The target is a TfoX N-terminal domain-containing protein from Bythopirellula.

Target sequence: MFGGVCFMANGNMCVGAWKGSLVVRLARKKHDETQSETHVRPMDITGKVMRGWALVESAGIKSGSVLKSWVHRAAKFAELLPAK

Starting nanobody binder, numbered sequentially along the chain, as is the target: EVQLQESGGGLVQAGGSLRLSCAASGRTFSIFLMGWFRQAPGKEREFVAEIFSFLDRSYYADSVKGRFTISRDNAKNTVYLQMNSLKPEDTAVYYCAAISLRTLEYSYWGQGTQVTVSS

Folding the sequences together gives this model.
Amino acid sequence: MFGGVCFMANGNMCVGAWKGSLVVRLARKKHDETQSETHVRPMDITGKVMRGWALVESAGIKSGSVLKSWVHRAAKFAELLPAK
Amino acid sequence: EVQLQESGGGLVQAGGSLRLSCAASGRTFSIFLMGWFRQAPGKEREFVAEIFSFLDRSYYADSVKGRFTISRDNAKNTVYLQMNSLKPEDTAVYYCAAISLRTLEYSYWGQGTQVTVSS
């Protein structure tokens, strides 16, 4: 649990919120690439880094178009996952 | 299948206030974004405001910043637009719209509600 609202796609977590940050699930193989993006931090609130997952800080979602872009990326990735 | 129904439109004098409501029904569990658009006669539909259902984030067109406030009640699947300091140029049909994770674009639209601001 992220301690906030979470959206699922086909039974897989897709996007969520944690203390004002956006939580997204993306491809594990792209983890390091995603973490190099501005205002992106590791998803580690469980005590370890969850590869593929990212926190996008409040400063990195200043516009609705940027926030929608992150949601679209997460939704597209979720389409590739097996339904649960 | 998502249906959107606007209400609260009407005639108001310049400087006045009006509150629009948009109730969503149907398969609303995947709706992550709701917004308001408006269209004046002879003009293209323009963005007014939007609010995310899962993050405390809302965004506004420059022309309405400081005067309009979008808010949500997720328990009622309803979004509101509080319009203050209304001007004649705010006269338009106001449309509620929504994006779901399934559509990834504004693809659900209400029928619209008329707002008329007299000088």

All structures and effects on binding described here are computed predictions, not laboratory measurements.

## Trial 1: E50H

Versus the starting design, E50H is predicted to bind far worse. The binder's Glu50, in CDR2, forms a salt bridge with Lys68 on a target helix. Histidine lacks that negative charge, and the variant has no reliable pose, which suggests that the charge pair helps anchor the complex. The starting design remains the current lead.

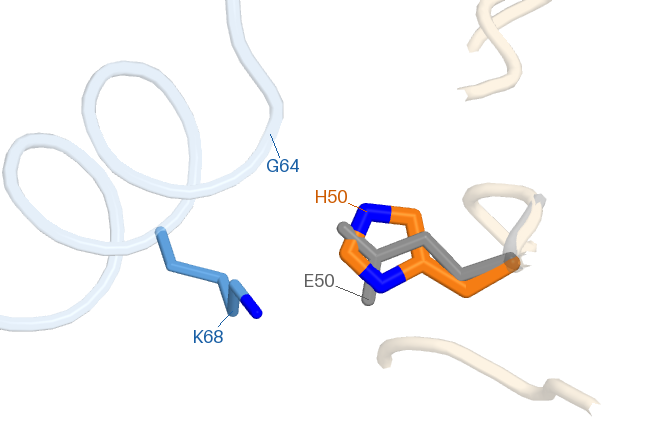
E50H laid onto the earlier design's pose near target Gly64 and Lys68, with the old side chain gray, the new one orange and target residues blue. Each close-up shows one of several predicted models, with close polar atoms joined by dashes; a bond that most other predictions lack is treated as absent in the text.

## Trial 2: S53L+L104M

With S53L+L104M, binding is expected to increase relative to the current lead. In CDR2, Ser53 only grazes target Phe7, and leucine grazes both Val5 and Phe7. In CDR3, Leu104 packs against target His72 and Ala75 and makes a backbone hydrogen bond to His72. Methionine gives up that bond and lies against Val71 and His72, where its flexible chain may fit the helix better. Neither mutation can be credited alone, and both are carried forward.

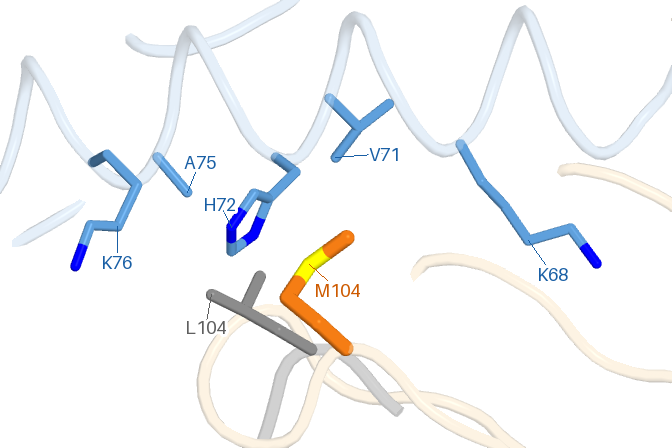
L104M near target Lys68, Val71, His72 and Ala75.

## Trial 3: L33F

The prediction for L33F is improved binding. Leu33 in CDR1 touches only target Lys68, whereas phenylalanine spans Leu67, Lys68 and Val71, probably covering more of the helix's nonpolar face. The binder's Phe32 also gains target Val15, and its Phe52 trades Lys68 for Leu22 and Val71, although its Phe54 loses Gly16 and Leu22. This variant becomes the current lead.

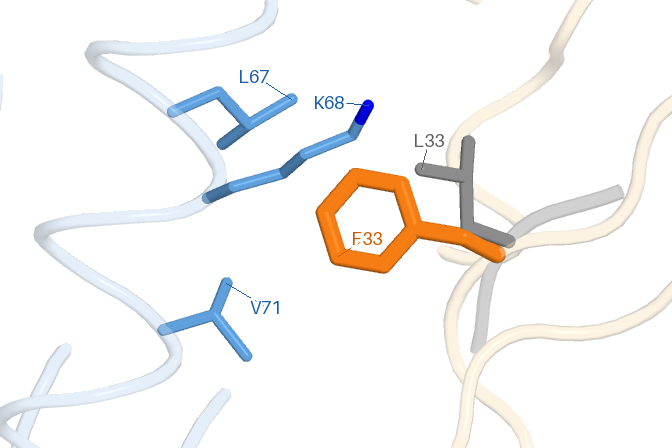
L33F with target Leu67, Lys68 and Val71.

## Trial 4: R57N+M104L

As far as modelled binding goes, R57N+M104L is strongly detrimental. Arg57 in CDR2 hydrogen-bonds to target Ser58, including its backbone, and packs against Ile61; asparagine instead bonds to the Ile61 backbone. Leu104 recovers its original contacts but lacks methionine's with target Lys68 and Val71. The binder's Phe32 and Phe33 also lose Val15 and Val71, respectively. Thinner hydrophobic packing may explain the drop, and the pair is discarded.

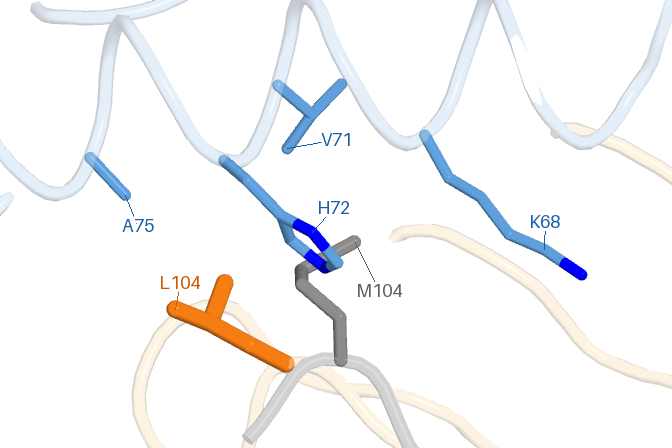
M104L near target Lys68, Val71, His72 and Ala75.

## Trial 5: F32K+I99L

F32K+I99L takes predicted binding down from the current lead. Phe32 in CDR1 rests against target Cys14, Val15 and Val71, while lysine reaches only Phe7. Position 99 in CDR3 contacts target Lys68 with either side chain. Putting a charge in place of a ring on this nonpolar patch seems the likelier cause, though it is not isolated here. Neither mutation is kept.

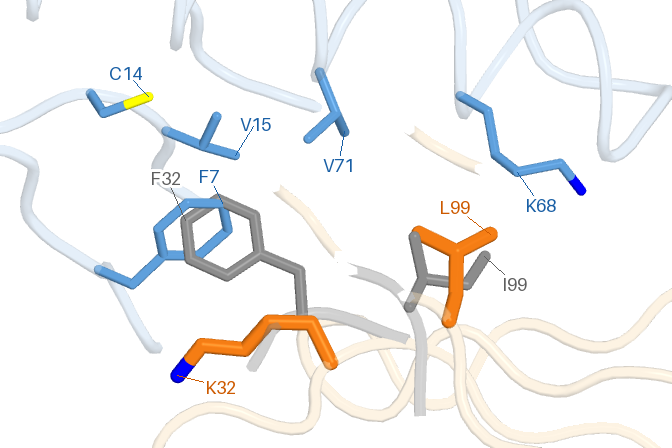
F32K+I99L with target Phe7, Cys14, Val15, Lys68 and Val71.

## Trial 6: F54L+L55Y

Compared with the current lead, F54L+L55Y is predicted to bind worse. In CDR2, Phe54 only brushes target Val5 and Ala17, whereas leucine packs against Phe7, Val15, Gly16 and Ala17. Leu55 sits on target Ala17, Gly20 and Ser21, and tyrosine loses Ser21. The larger ring may fit poorly among these small residues, but the contacts do not clearly explain the decline. The lead is unchanged.

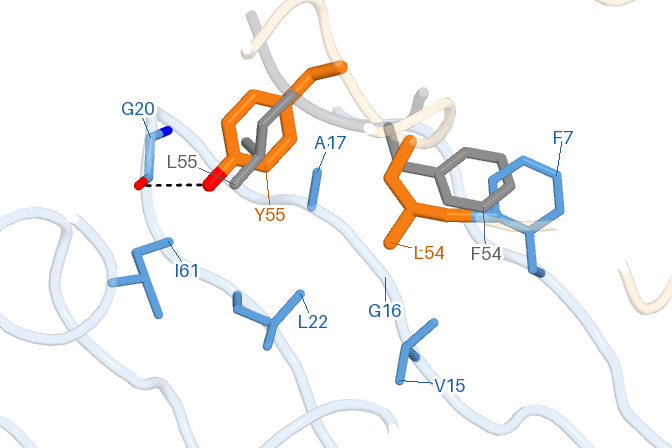
F54L+L55Y near target Phe7, Val15, Gly16, Ala17 and Gly20.

## Trial 7: F29V+F52H

With F29V+F52H, binding is expected to decrease. In CDR1, Phe29 packs against target Phe7, while Val29 instead makes a backbone-to-backbone hydrogen bond with Met8. Phe52 in CDR2 contacts a hydrophobic cluster of target Val15, Leu22, Leu67 and Val71, of which the smaller, more polar histidine retains only Leu67. The pose shifts, and the binder's Arg57 loses a hydrogen bond to Ser58. Either lost phenylalanine could be responsible, and both stay in the lead.

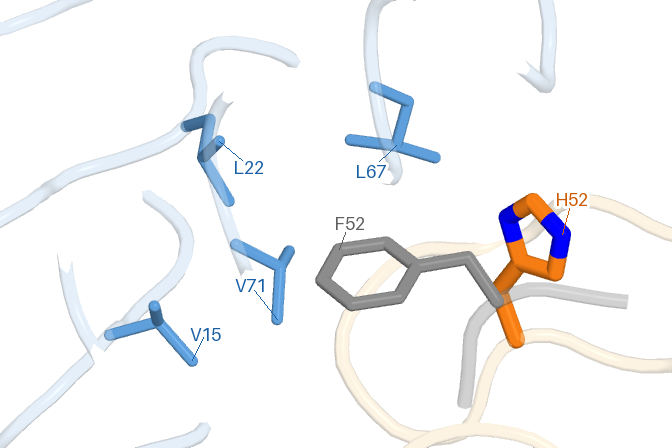
F52H with target Val15, Leu22, Leu67 and Val71.

## Trial 8: S30R

The prediction for S30R is essentially unaltered binding. Neither serine nor arginine at this CDR1 position makes a lasting contact with the target, so the added length and charge apparently find no partner. The current lead keeps Ser30.

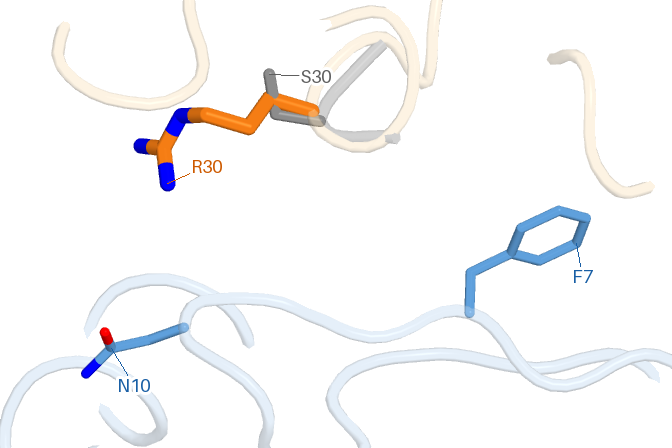
S30R shown with target Phe7 and Asn10.

## Trial 9: F32T

For modelled binding, F32T is detrimental. The binder's Phe32 covers target Cys14, Val15 and Val71, but the short, polar threonine only skims Val71. The binder's Met104 also loses Lys68, and new contacts from its Tyr59 to Lys62 and Leu101 to Phe7 do not appear to compensate. This single mutation suggests that position 32 needs a large nonpolar side chain, and Phe32 stays.

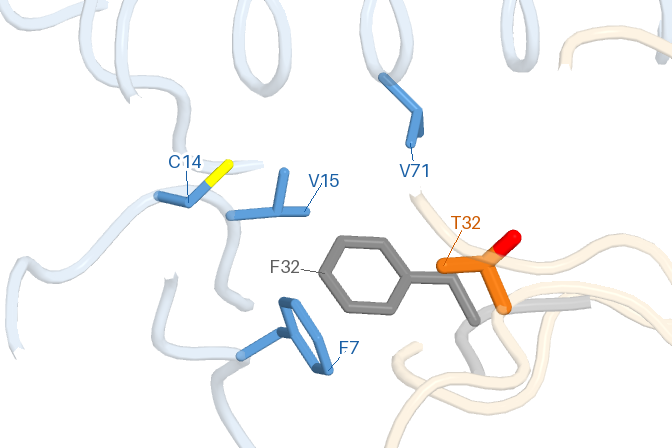
F32T near target Phe7, Cys14, Val15 and Val71.

## Trial 10: F32L+S107D

F32L+S107D sends predicted binding far below the current lead. Leu32, though hydrophobic, touches only target Phe7 in place of Cys14, Val15 and Val71, and the binder's Phe33 also loses Val71. Position 107 in CDR3 has no consistent target contact before or after. The ring's shape may matter as well as its hydrophobicity, although an indirect effect of the aspartate cannot be excluded. Both mutations are dropped.

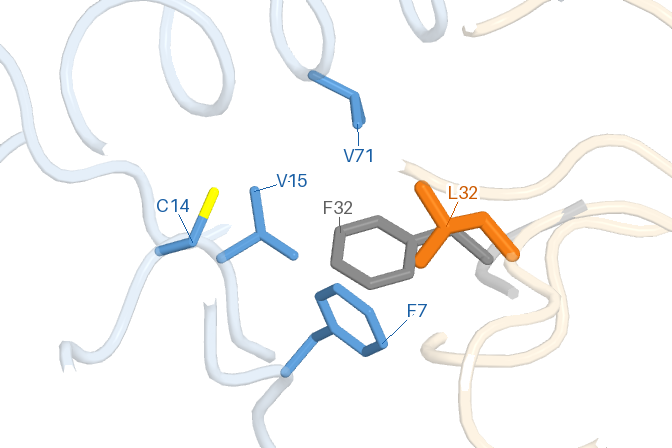
F32L with target Phe7, Cys14, Val15 and Val71.

## Trial 11: F33P+L101H

Versus the current lead, F33P+L101H is predicted to bind far worse. Proline keeps only target Lys68 from Phe33's contacts, giving up Leu67 and Val71, and may also distort CDR1. In CDR3, Leu101 grazes target Val71 and His72, and histidine only His72. The pose shifts, with the binder's Phe32 leaving Val15 and its Phe52 leaving Leu22 and Val71. This undoes much of the packing that came with L33F, a plausible reason for the drop. The lead stands.

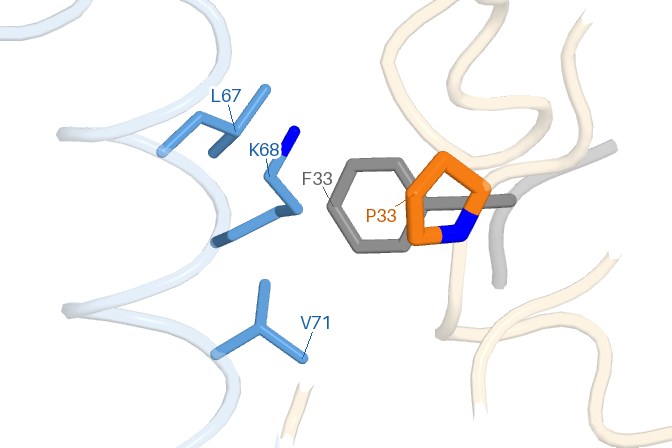
F33P near target Leu67, Lys68 and Val71.

## Trial 12: F29S+L55I

With F29S+L55I, binding is expected to fall below that of the current lead. Serine at binder position 29 loses the packing against target Phe7 and finds no regular partner. Isoleucine at 55, which branches closer to the backbone than leucine, keeps target Ala17 but loses Gly20 and Ser21. Either loss could account for the result, and neither mutation is retained.

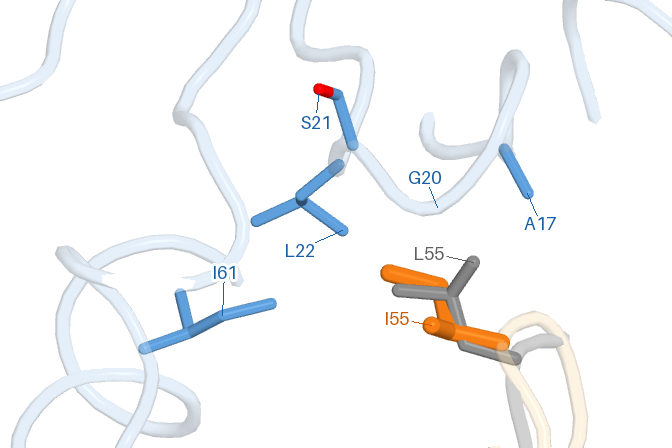
L55I with target Ala17, Gly20 and Ser21.

## Trial 13: F54L+M104L

The prediction for F54L+M104L is roughly unchanged binding. Leu54 turns phenylalanine's glancing contacts into packing against target Val5, Cys6, Phe7, Val15 and Gly16. Leu104 exchanges target Lys68 and Val71 for Ala75, keeping His72, and the binder's Phe33 and Phe52 both lose Val71. Gains on the target's strands may offset losses on its helix, or both mutations may matter little. The current lead is kept.

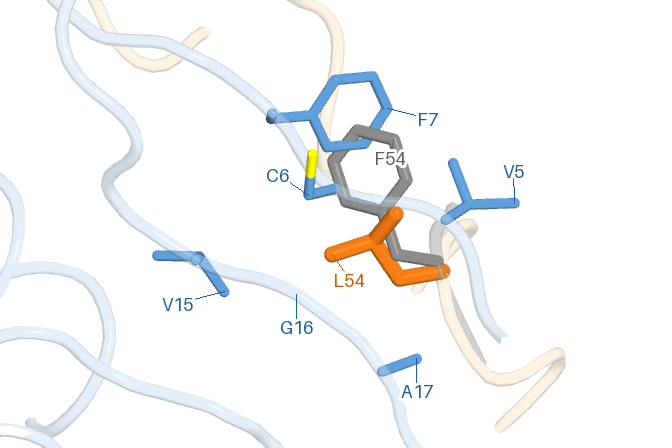
F54L near target Val5, Cys6, Phe7, Val15 and Gly16.

## Trial 14: F52Y+L101Y

In terms of computed binding, F52Y+L101Y is highly detrimental. Tyr52 hydrogen-bonds to the backbone of target Gly64 and keeps Leu67, but abandons Val15, Leu22 and Val71. Tyr101 leaves leucine's light contact with the helix to pack against target Ala9 and bond to the Asn10 backbone. The new hydrogen bonds apparently cannot repay the lost hydrophobic packing, though each mutation's share is unknown. The pair is set aside.

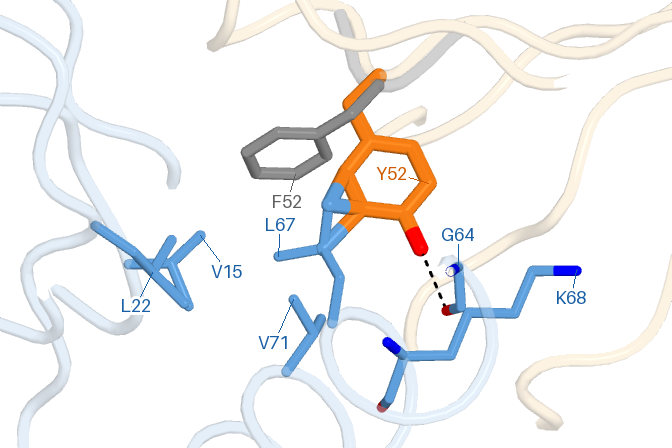
F52Y with target Val15, Leu22, Gly64, Leu67 and Val71.

## Trial 15: F29D+I31A

F29D+I31A lowers predicted binding relative to the current lead. The binder's Phe29 packs against target Phe7, which the charged aspartate hardly reaches. Position 31, also in CDR1, has no stable target contact with either residue. All three replacements of Phe29 weaken this aromatic contact and fare worse, which suggests that it helps, although each comes with a second mutation. The lead is unchanged.

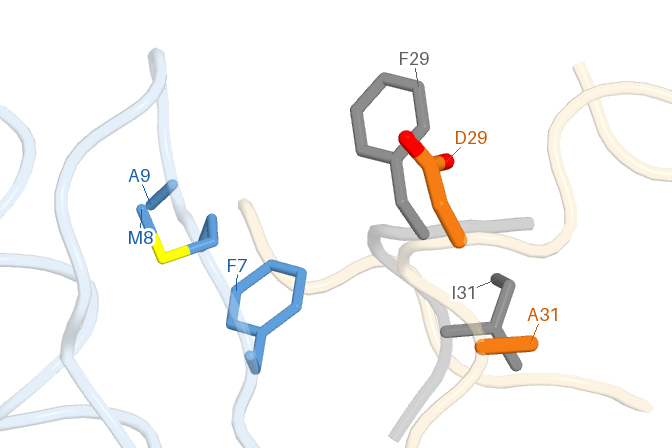
F29D+I31A near target Phe7, Met8 and Ala9.

## Trial 16: F52I

Against the current lead, F52I is predicted to bind worse. Isoleucine holds target Leu67 but loses Val15, Leu22 and Val71. The binder's Phe54 picks up Gly16, Leu22 and Val71, while its Leu55 loses Gly20 and its Arg57 loses the hydrogen bonds to Ser58. Nonpolar character alone thus seems insufficient at position 52, where a flat ring reaches more of the cluster. Phe52 stays.

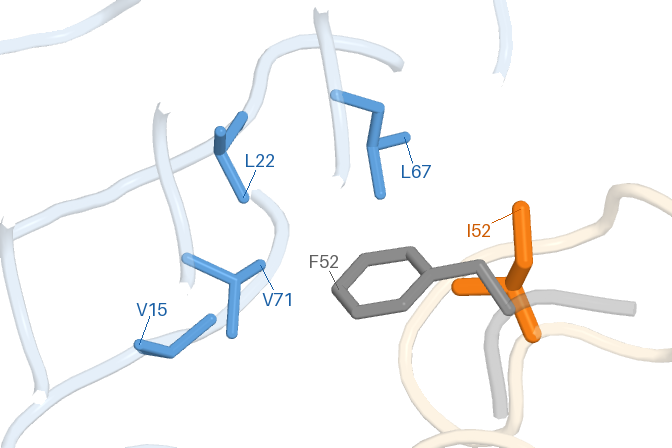
F52I with target Val15, Leu22, Leu67 and Val71.

## Trial 17: R57N+L101I

With R57N+L101I, binding is expected to rise above that of the current lead. Asn57 replaces arginine's bonds to target Ser58 with a hydrogen bond to the Ile61 backbone, and packs against Leu67. Ile101 settles against target Ala75, where leucine only brushed Val71 and His72. Both mutations enter the lead, and neither can take sole credit. R57N fares very badly alongside M104L in trial 4, a reminder that a pair's outcome is no verdict on each member.

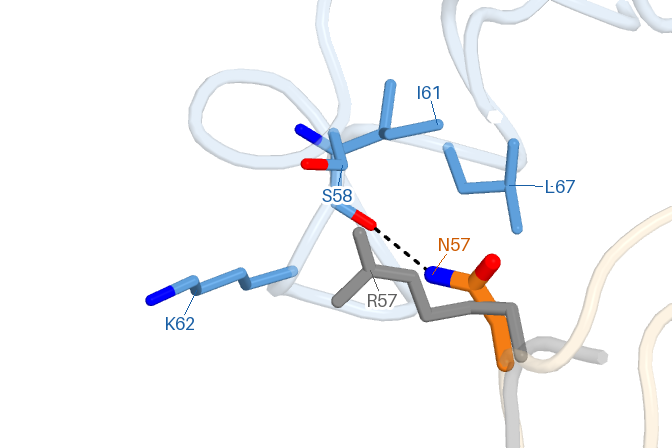
R57N near target Ser58, Ile61, Lys62 and Leu67.

## Trial 18: F52N

The prediction for F52N is severely impaired binding. The binder's Phe52 now contacts target Leu22, Leu67 and Val71, and the small, polar asparagine keeps only Leu67. The binder's Leu55 also loses Leu22, and its Asn57 loses both Ile61 and Leu67. Phe52 therefore appears to position its CDR2 neighbours as well as cover the hydrophobic cluster, and it remains in the lead.

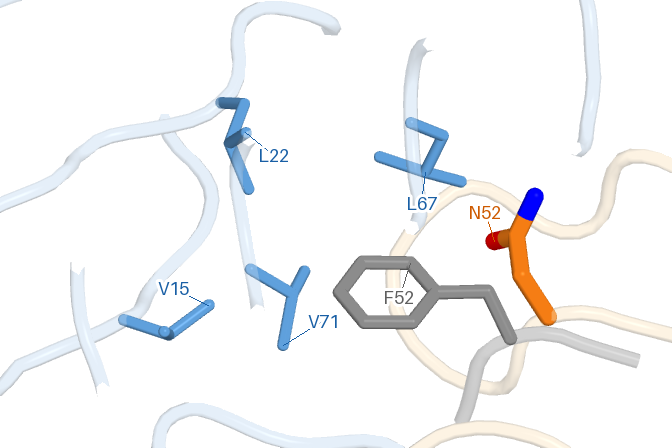
F52N with target Val15, Leu22, Leu67 and Val71.

## Trial 19: N57S

As far as predicted binding goes, N57S is detrimental. The binder's Asn57 hydrogen-bonds to the backbone of target Ile61 and packs against Leu67. Serine loses the bond and only skims Leu67, probably because it is too short to bridge the gap. Asn57 is retained.

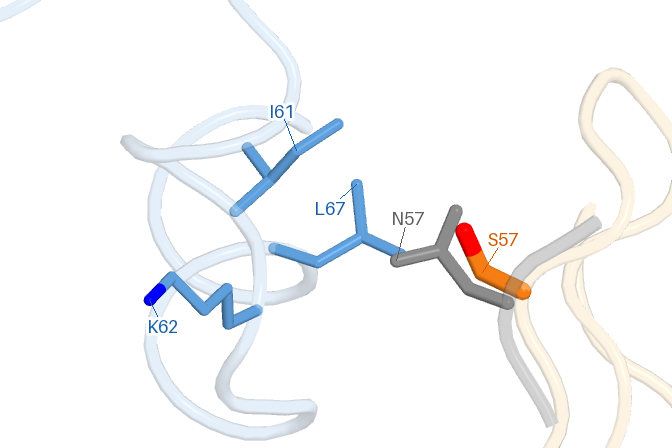
N57S near target Ile61, Lys62 and Leu67.

## The resulting design

The best design overall comes from trial 17 and carries L33F+S53L+R57N+L101I+L104M. It has a confidently modelled interface and is predicted to bind far better than the starting design.

Final sequence: EVQLQESGGGLVQAGGSLRLSCAASGRTFSIFFMGWFRQAPGKEREFVAEIFLFLDNSYYADSVKGRFTISRDNAKNTVYLQMNSLKPEDTAVYYCAAISIRTMEYSYWGQGTQVTVSS

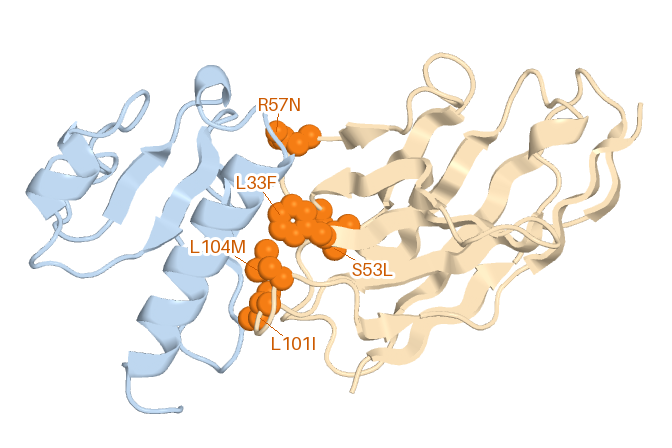
The whole final complex, with the target pale blue, the binder pale orange and side chains that differ from the start as orange spheres.

## What this target wants from a binder

The predictions favor aromatic packing across the nonpolar surface formed by the target's strands and helix, carried by three binder phenylalanines. Phe32 contacts target Phe7, Met13, Val15 and Val71; Phe33 covers Leu67, Lys68 and Val71; and Phe52 spans Leu22, Leu67 and Val71. Single mutations support phenylalanine at all three positions.

Around this core, they favor a negative charge at binder position 50 to pair with target Lys68, and a polar side chain at 57, such as asparagine, long enough to reach the Ile61 backbone. Paired mutations give weaker support to binder Phe29 near target Phe7, Leu55 over Ala17 and Gly20, and nonpolar Ile101 and Met104 along the helix. Binder position 30 tolerates arginine, and 54 may accept leucine, with no predicted gain.

The predictions argue against removing the charge at binder position 50, shortening Asn57, or replacing the core rings with smaller or more polar side chains. Even aliphatic substitutes fall short there, and variants that trade this packing for new hydrogen bonds are expected to bind worse.